Target, an HPt domain-containing protein from Thermodesulfobacteriota (possibly one domain of it): MVKWQREKLLQELEPEELNELLEIFYLSSKQLTEEIEKALSSGEIDTVREKAHSLKGACATIFLEEAHVLAFNLEKAVSLAEAQNLFKKLKKELKAFWQMLEKRSKDNDK

Starting design, a 63-residue minibinder: SRLREIYDRYQAYRNGEISEEELGDDREAVRLMVEGFSGDLPEDDWEENRARIVRELFAALRQ

Predicted complex (target, then binder):
């Protein structure tokens, strides 16, 4: 189950504003994940670190705690093998969250 | 939406396609988006900084 501290965002935002923020997170995190995957395939560890740094910020900003921890550790990875393992876990966590967002959007659209 | 427009301008700014001057009235909103989505926040204050960034970003959008 995805651990998401959504109530911390609702302390600052109206529900409509939260939906807008989540749309941007969805777009940003999908793009960053694709860039990390390509960088790993090419062995470009500096690019992996750069994009993990951004993903860490995005996850932290929406209080998505487990993905935040994984992105933090991915940025600190010292080898390509370690980065691959961490990215696999991070991608799994993000995919679960994306599926939750997609289901939530369909329920709102009716 | 207005937030999506700011996100698109943020990406253009990050890619060097537009300058800070070209952002005009959107400068503050893009700056907040850079701060929140680039991961440049101090580790020791970021729970408070995360809430602040979200609050200030949407305040800027309301103007």
């Amino acid at each position: 189950m995805v651990k998401w501290q959504r109530e911390k965002l609702l302390q600052e935002l109206e529900p409509e504003e939260l939906n807008e923020l989540l749309e941007i997170f969805y777009l940003s995190s999908k793009q960053l994940t694709e860039e990390i995957e390509k960088a790993l395939s090419s062995g470009e560890i500096d690019t992996v670190r750069e994009k993990a740094h951004s993903l860490k910020g995005a996850c932290a900003t929406i209080f998505l705690e487990e993905a935040h921890v994984l992105a933090f550790n991915l940025e600190k990875a010292v080898s390509l093998a370690e980065a691959q393992n961490l990215f696999k876990k991070l991608k799994k966590e993000l995919k679960a969250f994306w599926q939750m967002l997609e289901k939530r959007s369909k329920d709102n659209d009716k | 939406s207005r937030l999506r427009e700011i996100y698109d301008r943020y990406q253009a700014y990050r890619n060097g396609e537009i300058s800070e001057e070209e952002l005009g009235d959107d400068r503050e909103a893009v700056r907040l988006m850079v701060e929140g989505f680039s991961g440049d926040l101090p580790e020791d204050d970021w729970e408070e900084n995360r809430a602040r960034i979200v609050r200030e970003l949407f305040a800027a959008l309301r103007q």

The site is mostly helical. The target offers nonpolar L13, L21, I24, F25, A58, A60 and F63, acidic E12, E17, E20 and E65, and polar S28, H53 and S54. Three binder helices and a loop meet this surface.

All structures and outcomes here are computed, not measured. Each step changes binder residues in the reference, the best design so far.

## Step 1: L3K+V54S

Binder L3 rests against target E20 and I24, and V54 against target L13 and L21. What is L3K+V54S likely to do to binding?

Likely diminish it greatly, so the starting design remains the reference. No reliable binding arrangement emerges. Both changes put polar groups against nonpolar surface, and either could be responsible.

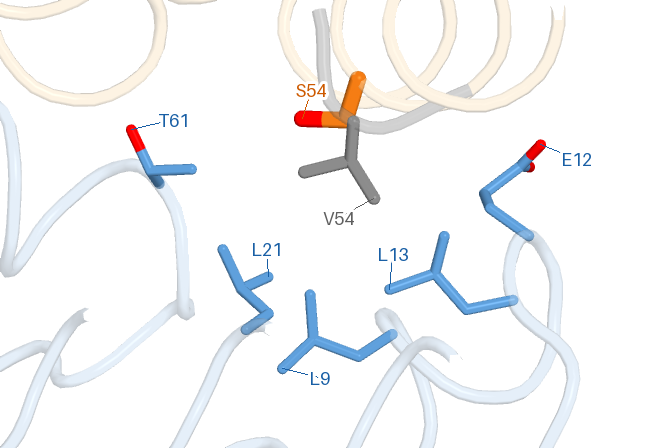
V54S near target L9, L13, L21 and T61, with the old side chain gray, the new one orange and target residues blue. Each close-up shows one of several predicted models, with close polar atoms joined by dashes; some don't hold up in repeat predictions, and the text doesn't count them.

## Step 2: L41I+I53V

Neither L41, in the binder's loop, nor I53, in helix 3, keeps a steady hold on the target. How does L41I+I53V affect the favourability of binding?

It goes up in the prediction, and this variant becomes the reference. I41 grazes target G57 and A60, V53 still has no steady partner, and binder Y7 gains contact with target L27. So little new contact suggests a subtle adjustment of the binder's own packing.

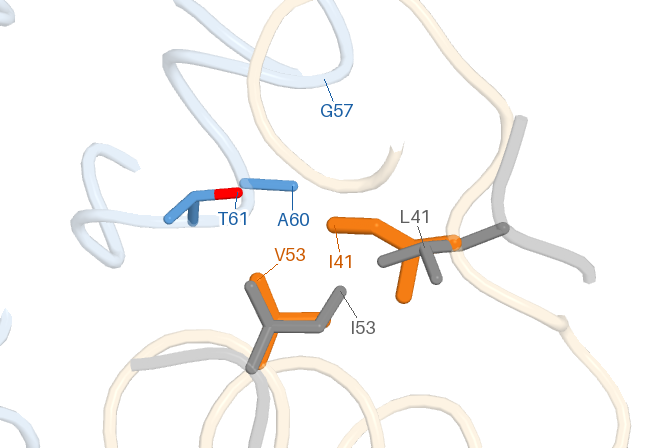
L41I+I53V near target G57, A60 and T61.

## Step 3: G39W+E47D+F58H

The backbone of binder G39 hydrogen-bonds to target H53, E47 forms a salt bridge with target K8, and F58 lies against target L13, E17 and L21. Does G39W+E47D+F58H gain or lose affinity?

It is predicted to lose a great deal and is dropped. Its placement on the target is uncertain. Tryptophan may crowd a loop suited to glycine, while histidine covers leucines less well than phenylalanine.

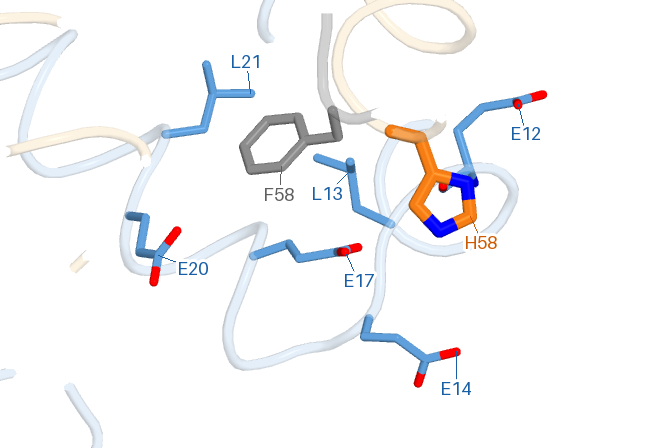
F58H near target L13, E17 and L21.

## Step 4: S1Y+R50M

Binder S1 touches target E20, and R50 lies along target A60 and F63. What is S1Y+R50M likely to do to binding?

Likely diminish it, so the reference stands. Y1 makes a backbone hydrogen bond with target E20, and M50 contacts target A60, T61 and F63. However, binder R4 and Y7 leave target L27, and Q11 loses its hydrogen bond to target Q31. These helix 1 losses may outweigh the gains.

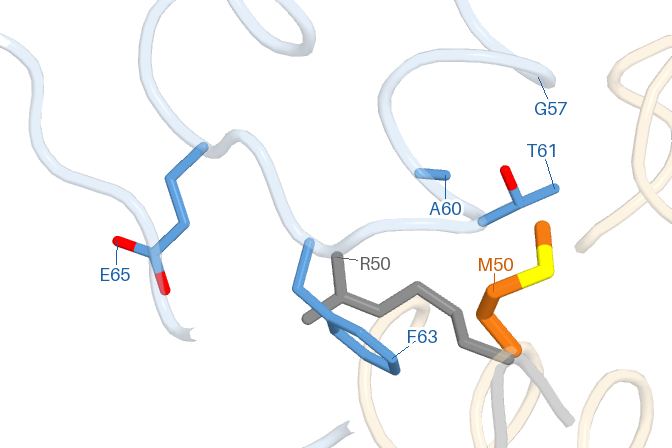
R50M near target A60, T61, F63 and E65.

## Step 5: R4Q+E47D

Binder R4 pairs with target E23 and leans on target L27, while E47 pairs with target K8. How does R4Q+E47D affect the favourability of binding?

It is essentially unaffected in the model, and the reference stays. D47 keeps the salt bridge, whereas Q4 only brushes target I24 and L27. The bridge to target E23 appears dispensable, and E47D looks an unlikely culprit in step 3.

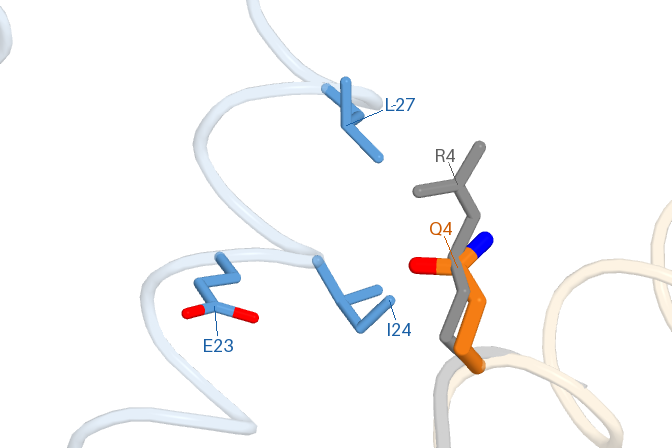
R4Q near target E23, I24 and L27.

## Step 6: E43Y+R50S

Binder E43 has no steady partner, and R50 contacts target A60 and F63. Does E43Y+R50S gain or lose affinity?

Neither: predicted affinity is about the same, and the changes are not kept. S50 hydrogen-bonds to the backbone of target A60 and still touches F63, while Y43 reaches target H68 and F72. A small polar residue may suffice at 50, or the tyrosine may offset a loss.

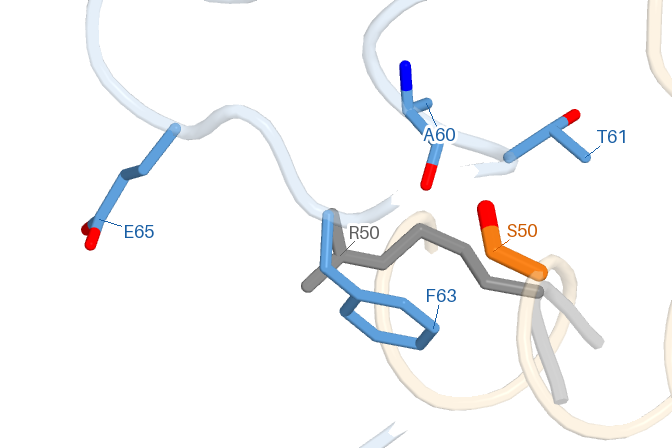
R50S near target A60, T61, F63 and E65.

## Step 7: F37T+R50Y

Binder F37 nestles among target L21, I24, S28 and A58, and R50 meets target A60 and F63. What is F37T+R50Y likely to do to binding?

Likely diminish it sharply, leaving the reference in place. T37 merely skims target H53, S54, G57 and A58, and Y50 lies on target G57, A60 and T61. Threonine probably cannot fill the space the ring occupied, though Y50 may share the blame.

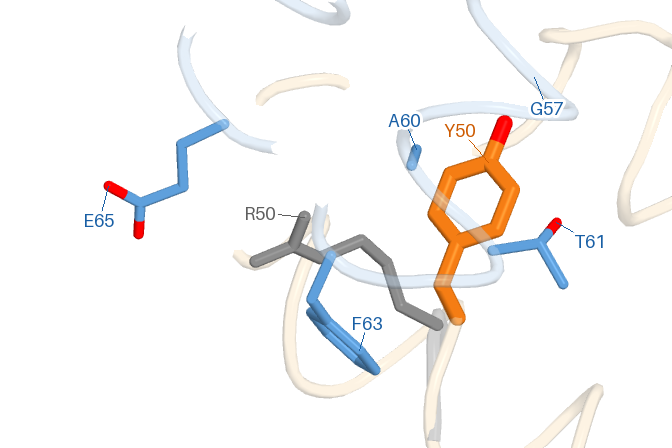
R50Y near target G57, A60, T61 and F63.

## Step 8: R14Y+R50L

Binder R14 sits near the similarly charged target K51, and R50 again starts on target A60 and F63. How does R14Y+R50L affect the favourability of binding?

It goes down steeply in the prediction, and the variant is dropped without a credible docked structure. Any relief of charge repulsion is insufficient. Methionine, tyrosine and leucine at 50 all accompany losses, unlike serine. This hints that a greasy side chain fits poorly there, although none is tested alone.

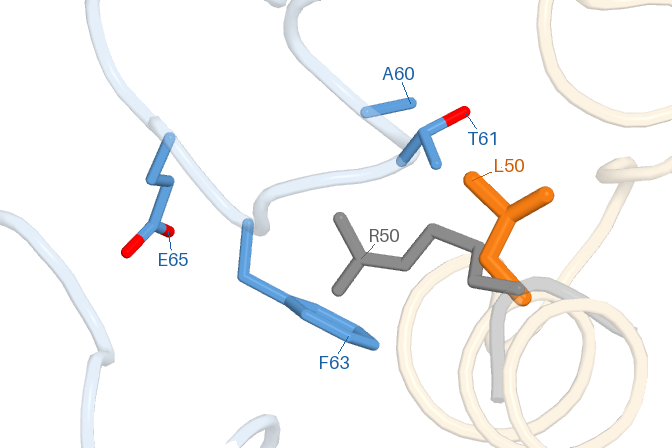
R50L near target A60, T61, F63 and E65.

## Step 9: Q11R+S38G+E43D

Binder Q11 hydrogen-bonds to target Q31, S38 lightly touches target H53 and S54, and E43 has no steady partner. Does Q11R+S38G+E43D gain or lose affinity?

It gains a great deal of predicted affinity and becomes the reference. R11 only grazes target Q31, G38 stays in light contact, and D43 remains unengaged. Elsewhere, binder F37 reaches target F25 and V54 reaches target T61, while a few contacts go, including binder R4's bridge to target E23. Glycine may let the neighbouring F37 settle deeper, but no single change can be credited.

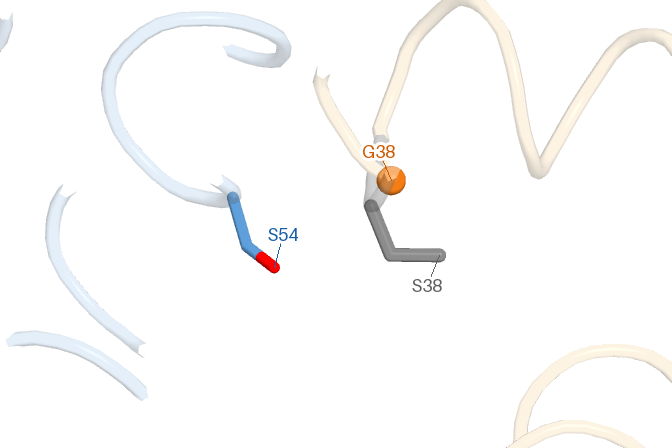
S38G beside target S54.

## Step 10: L3V+G39P

Binder L3 contacts target E20 and I24, and G39 bonds through its backbone to target H53. What is L3V+G39P likely to do to binding?

Likely diminish it greatly, so the reference holds. Both new residues keep those contacts, but binder R4 and Y7 slip off target I24, and F37 leaves target S28. A shorter side chain at 3 or a stiffer loop may shift the whole binder.

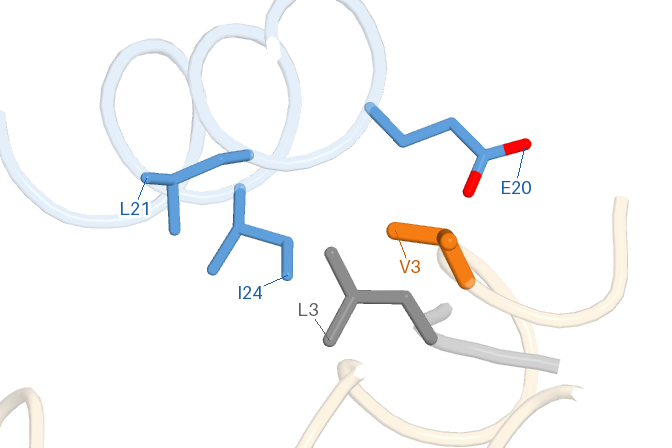
L3V near target E20, L21 and I24.

## Step 11: Y7M+F37L

Binder Y7 covers target I24 and S28, and F37 touches both, plus target L21, F25 and A58. How does Y7M+F37L affect the favourability of binding?

It is computed to fall sharply, and the variant is set aside. No dependable complex is found. Both replacements are hydrophobic, which suggests that this patch also needs the size and flat shape of at least one ring.

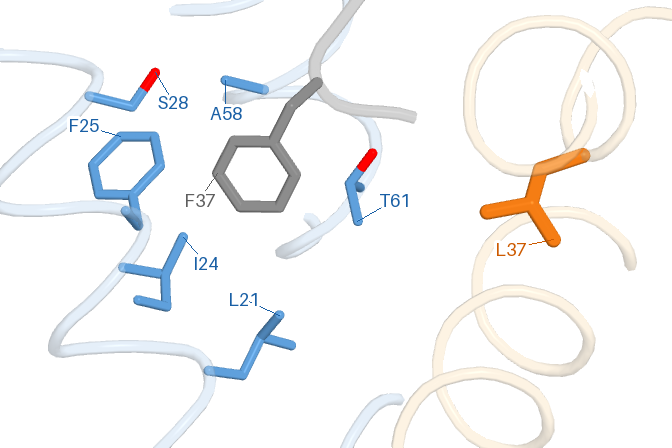
F37L overlaid on the reference complex, near target L21, I24, F25 and A58.

## Step 12: L3M+G38D+R55V

Binder L3 lies on target E20 and I24, G38 brushes target H53 and S54, and R55 forms a salt bridge with target E12. Does L3M+G38D+R55V gain or lose affinity?

It loses heavily in the model and is not kept. M3 adds contact with target L21, and D38 hydrogen-bonds to target H53 and S54. Yet V55 touches target E12 without balancing its charge, and binder F37 loses target L21 and F25. The new hydrogen bonds apparently cannot repay the lost packing and salt bridge.

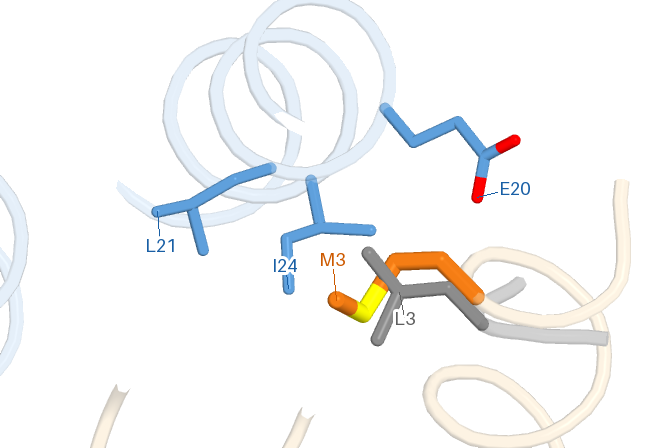
L3M near target E20, L21 and I24.

## Step 13: D40E+R55F

Binder D40 hydrogen-bonds to target H53, and R55 pairs with target E12. What is D40E+R55F likely to do to binding?

Likely diminish it greatly, so the reference is retained. The model cannot place this variant with confidence. Phenylalanine, like valine, offers target E12 no positive charge, and the longer glutamate may misalign the bond to target H53.

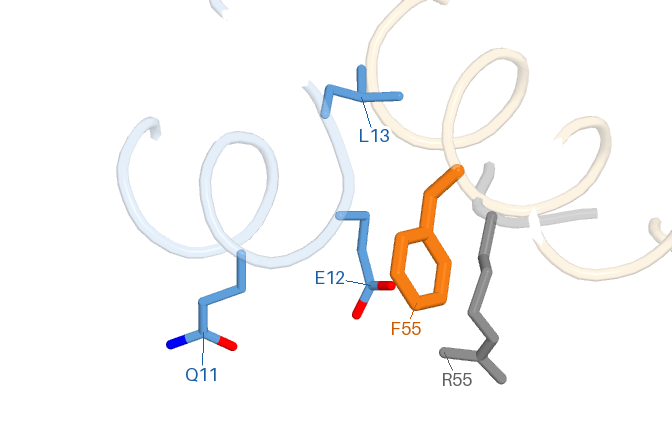
R55F overlaid on the reference complex, near target Q11, E12 and L13.

## Step 14: Y7R+R11F+A51E

Binder Y7 rests on target I24 and S28, R11 grazes target Q31, and A51 sits against target E12. How does Y7R+R11F+A51E affect the favourability of binding?

It is predicted to go far down, and the variant is discarded with no trustworthy bound structure. Plausibly, arginine covers target I24 poorly and E51 repels target E12. The part played by F11 is unclear.

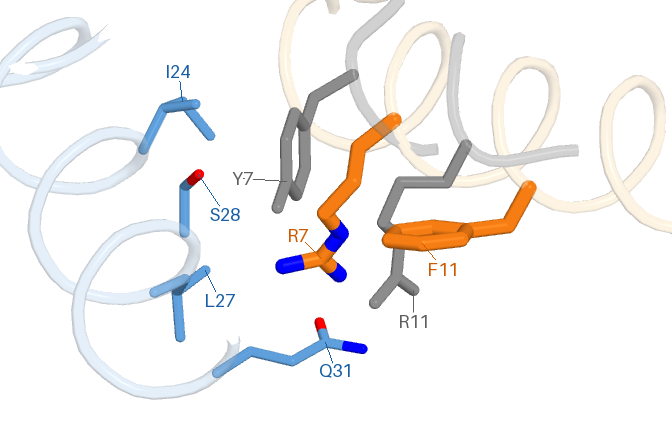
Y7R+R11F overlaid on the reference complex, near target I24, L27, S28 and Q31.

## Step 15: L3P+R62E

Binder L3 touches target E20 and I24, and R62 forms a salt bridge with target E17. Does L3P+R62E gain or lose affinity?

It loses much of its predicted affinity, and the reference stands. P3 keeps both contacts, but E62 now holds a negative charge beside target E17. Binder R4, F37 and D40 also lose target I24, S28 and H53, respectively. Charge repulsion is a likely cause, and proline may disturb helix 1 as well.

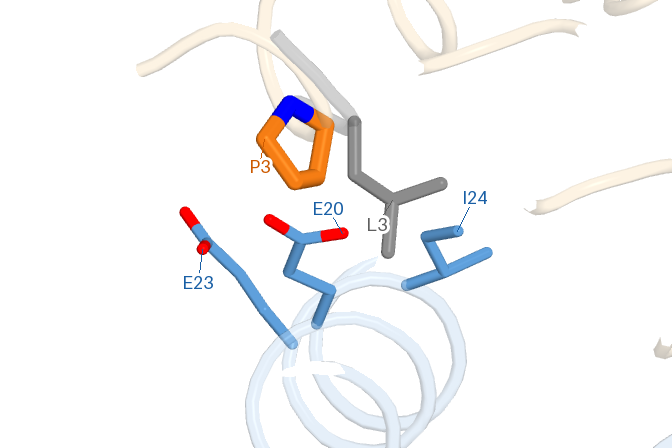
L3P near target E20, E23 and I24, with the old binder overlaid on the new complex.

## Step 16: L3F+E47D+R62L

Binder L3 contacts target E20 and I24, while E47 and R62 pair with target K8 and E17, respectively. What is L3F+E47D+R62L likely to do to binding?

Likely diminish it severely, so it is not adopted. No convincing docking emerges. Since E47D is tolerated in step 5, suspicion falls on the bulkier ring at 3 and the missing positive charge at 62.

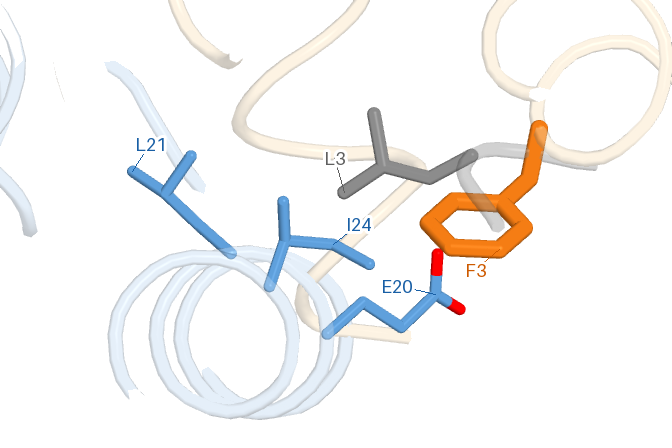
L3F overlaid on the reference complex, near target E20, L21 and I24.

## Step 17: F37Y+D40S

Binder F37 contacts target L21, I24, F25, S28 and A58, and D40 hydrogen-bonds to target H53. How does F37Y+D40S affect the favourability of binding?

It drops steeply in the prediction, and the reference stays. Y37 hydrogen-bonds to target S28 and keeps A58, but gives up L21, I24 and F25. S40 has no steady partner. The added hydroxyl may pull the ring off its nonpolar seat, with the lost bond at 40 adding to the cost.

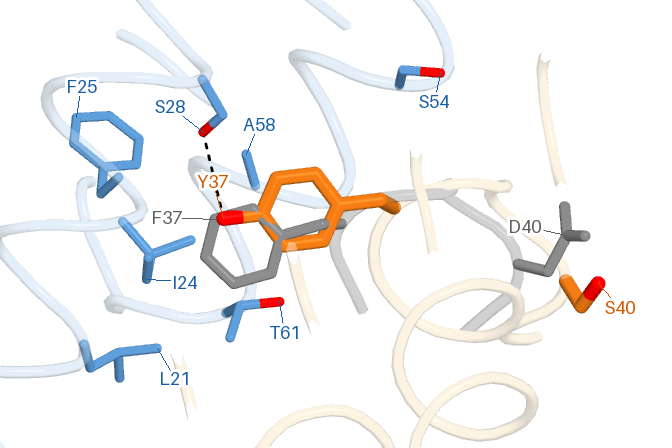
F37Y+D40S near target L21, I24, F25, S28, S54 and A58.

## What the target wants

The best design comes from step 9 and carries Q11R+S38G+L41I+E43D+I53V. It is predicted to bind far better than the start, with a confidently modelled interface.

Final design: SRLREIYDRYRAYRNGEISEEELGDDREAVRLMVEGFGGDIPDDDWEENRARVVRELFAALRQ

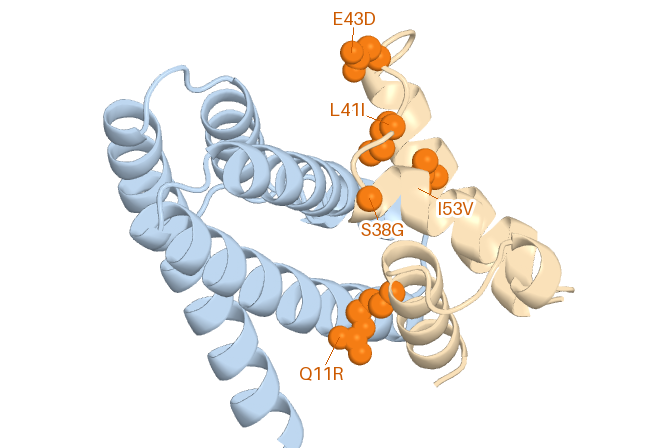
The final complex, with the target pale blue, the binder pale orange and side chains that differ from the start as orange spheres.

Because the changes come in groups, each preference is an inference. The predictions favor a hydrophobic centre: binder F37 against target L21, I24, F25 and A58, with L3 and Y7 covering target I24. Binder V54 and F58 extend this cover over target L13, and W46, never varied, lies on target A60 and H68.

Around that centre, they favor positive charges at binder 55 and 62 for target E12 and E17, and an acid at 47 for target K8. Binder 50 appears to suit arginine, or perhaps serine, which can bond to the backbone of target A60. Near target H53, the favored binder stretch is small and flexible: G38, G39 and D40.

The predictions argue against shrinking F37 or giving it a hydroxyl, replacing L3 or Y7, crowding or stiffening the loop, and placing acids opposite target E12 or E17. Above all, they favor keeping the nonpolar packing over trading it for extra hydrogen bonds.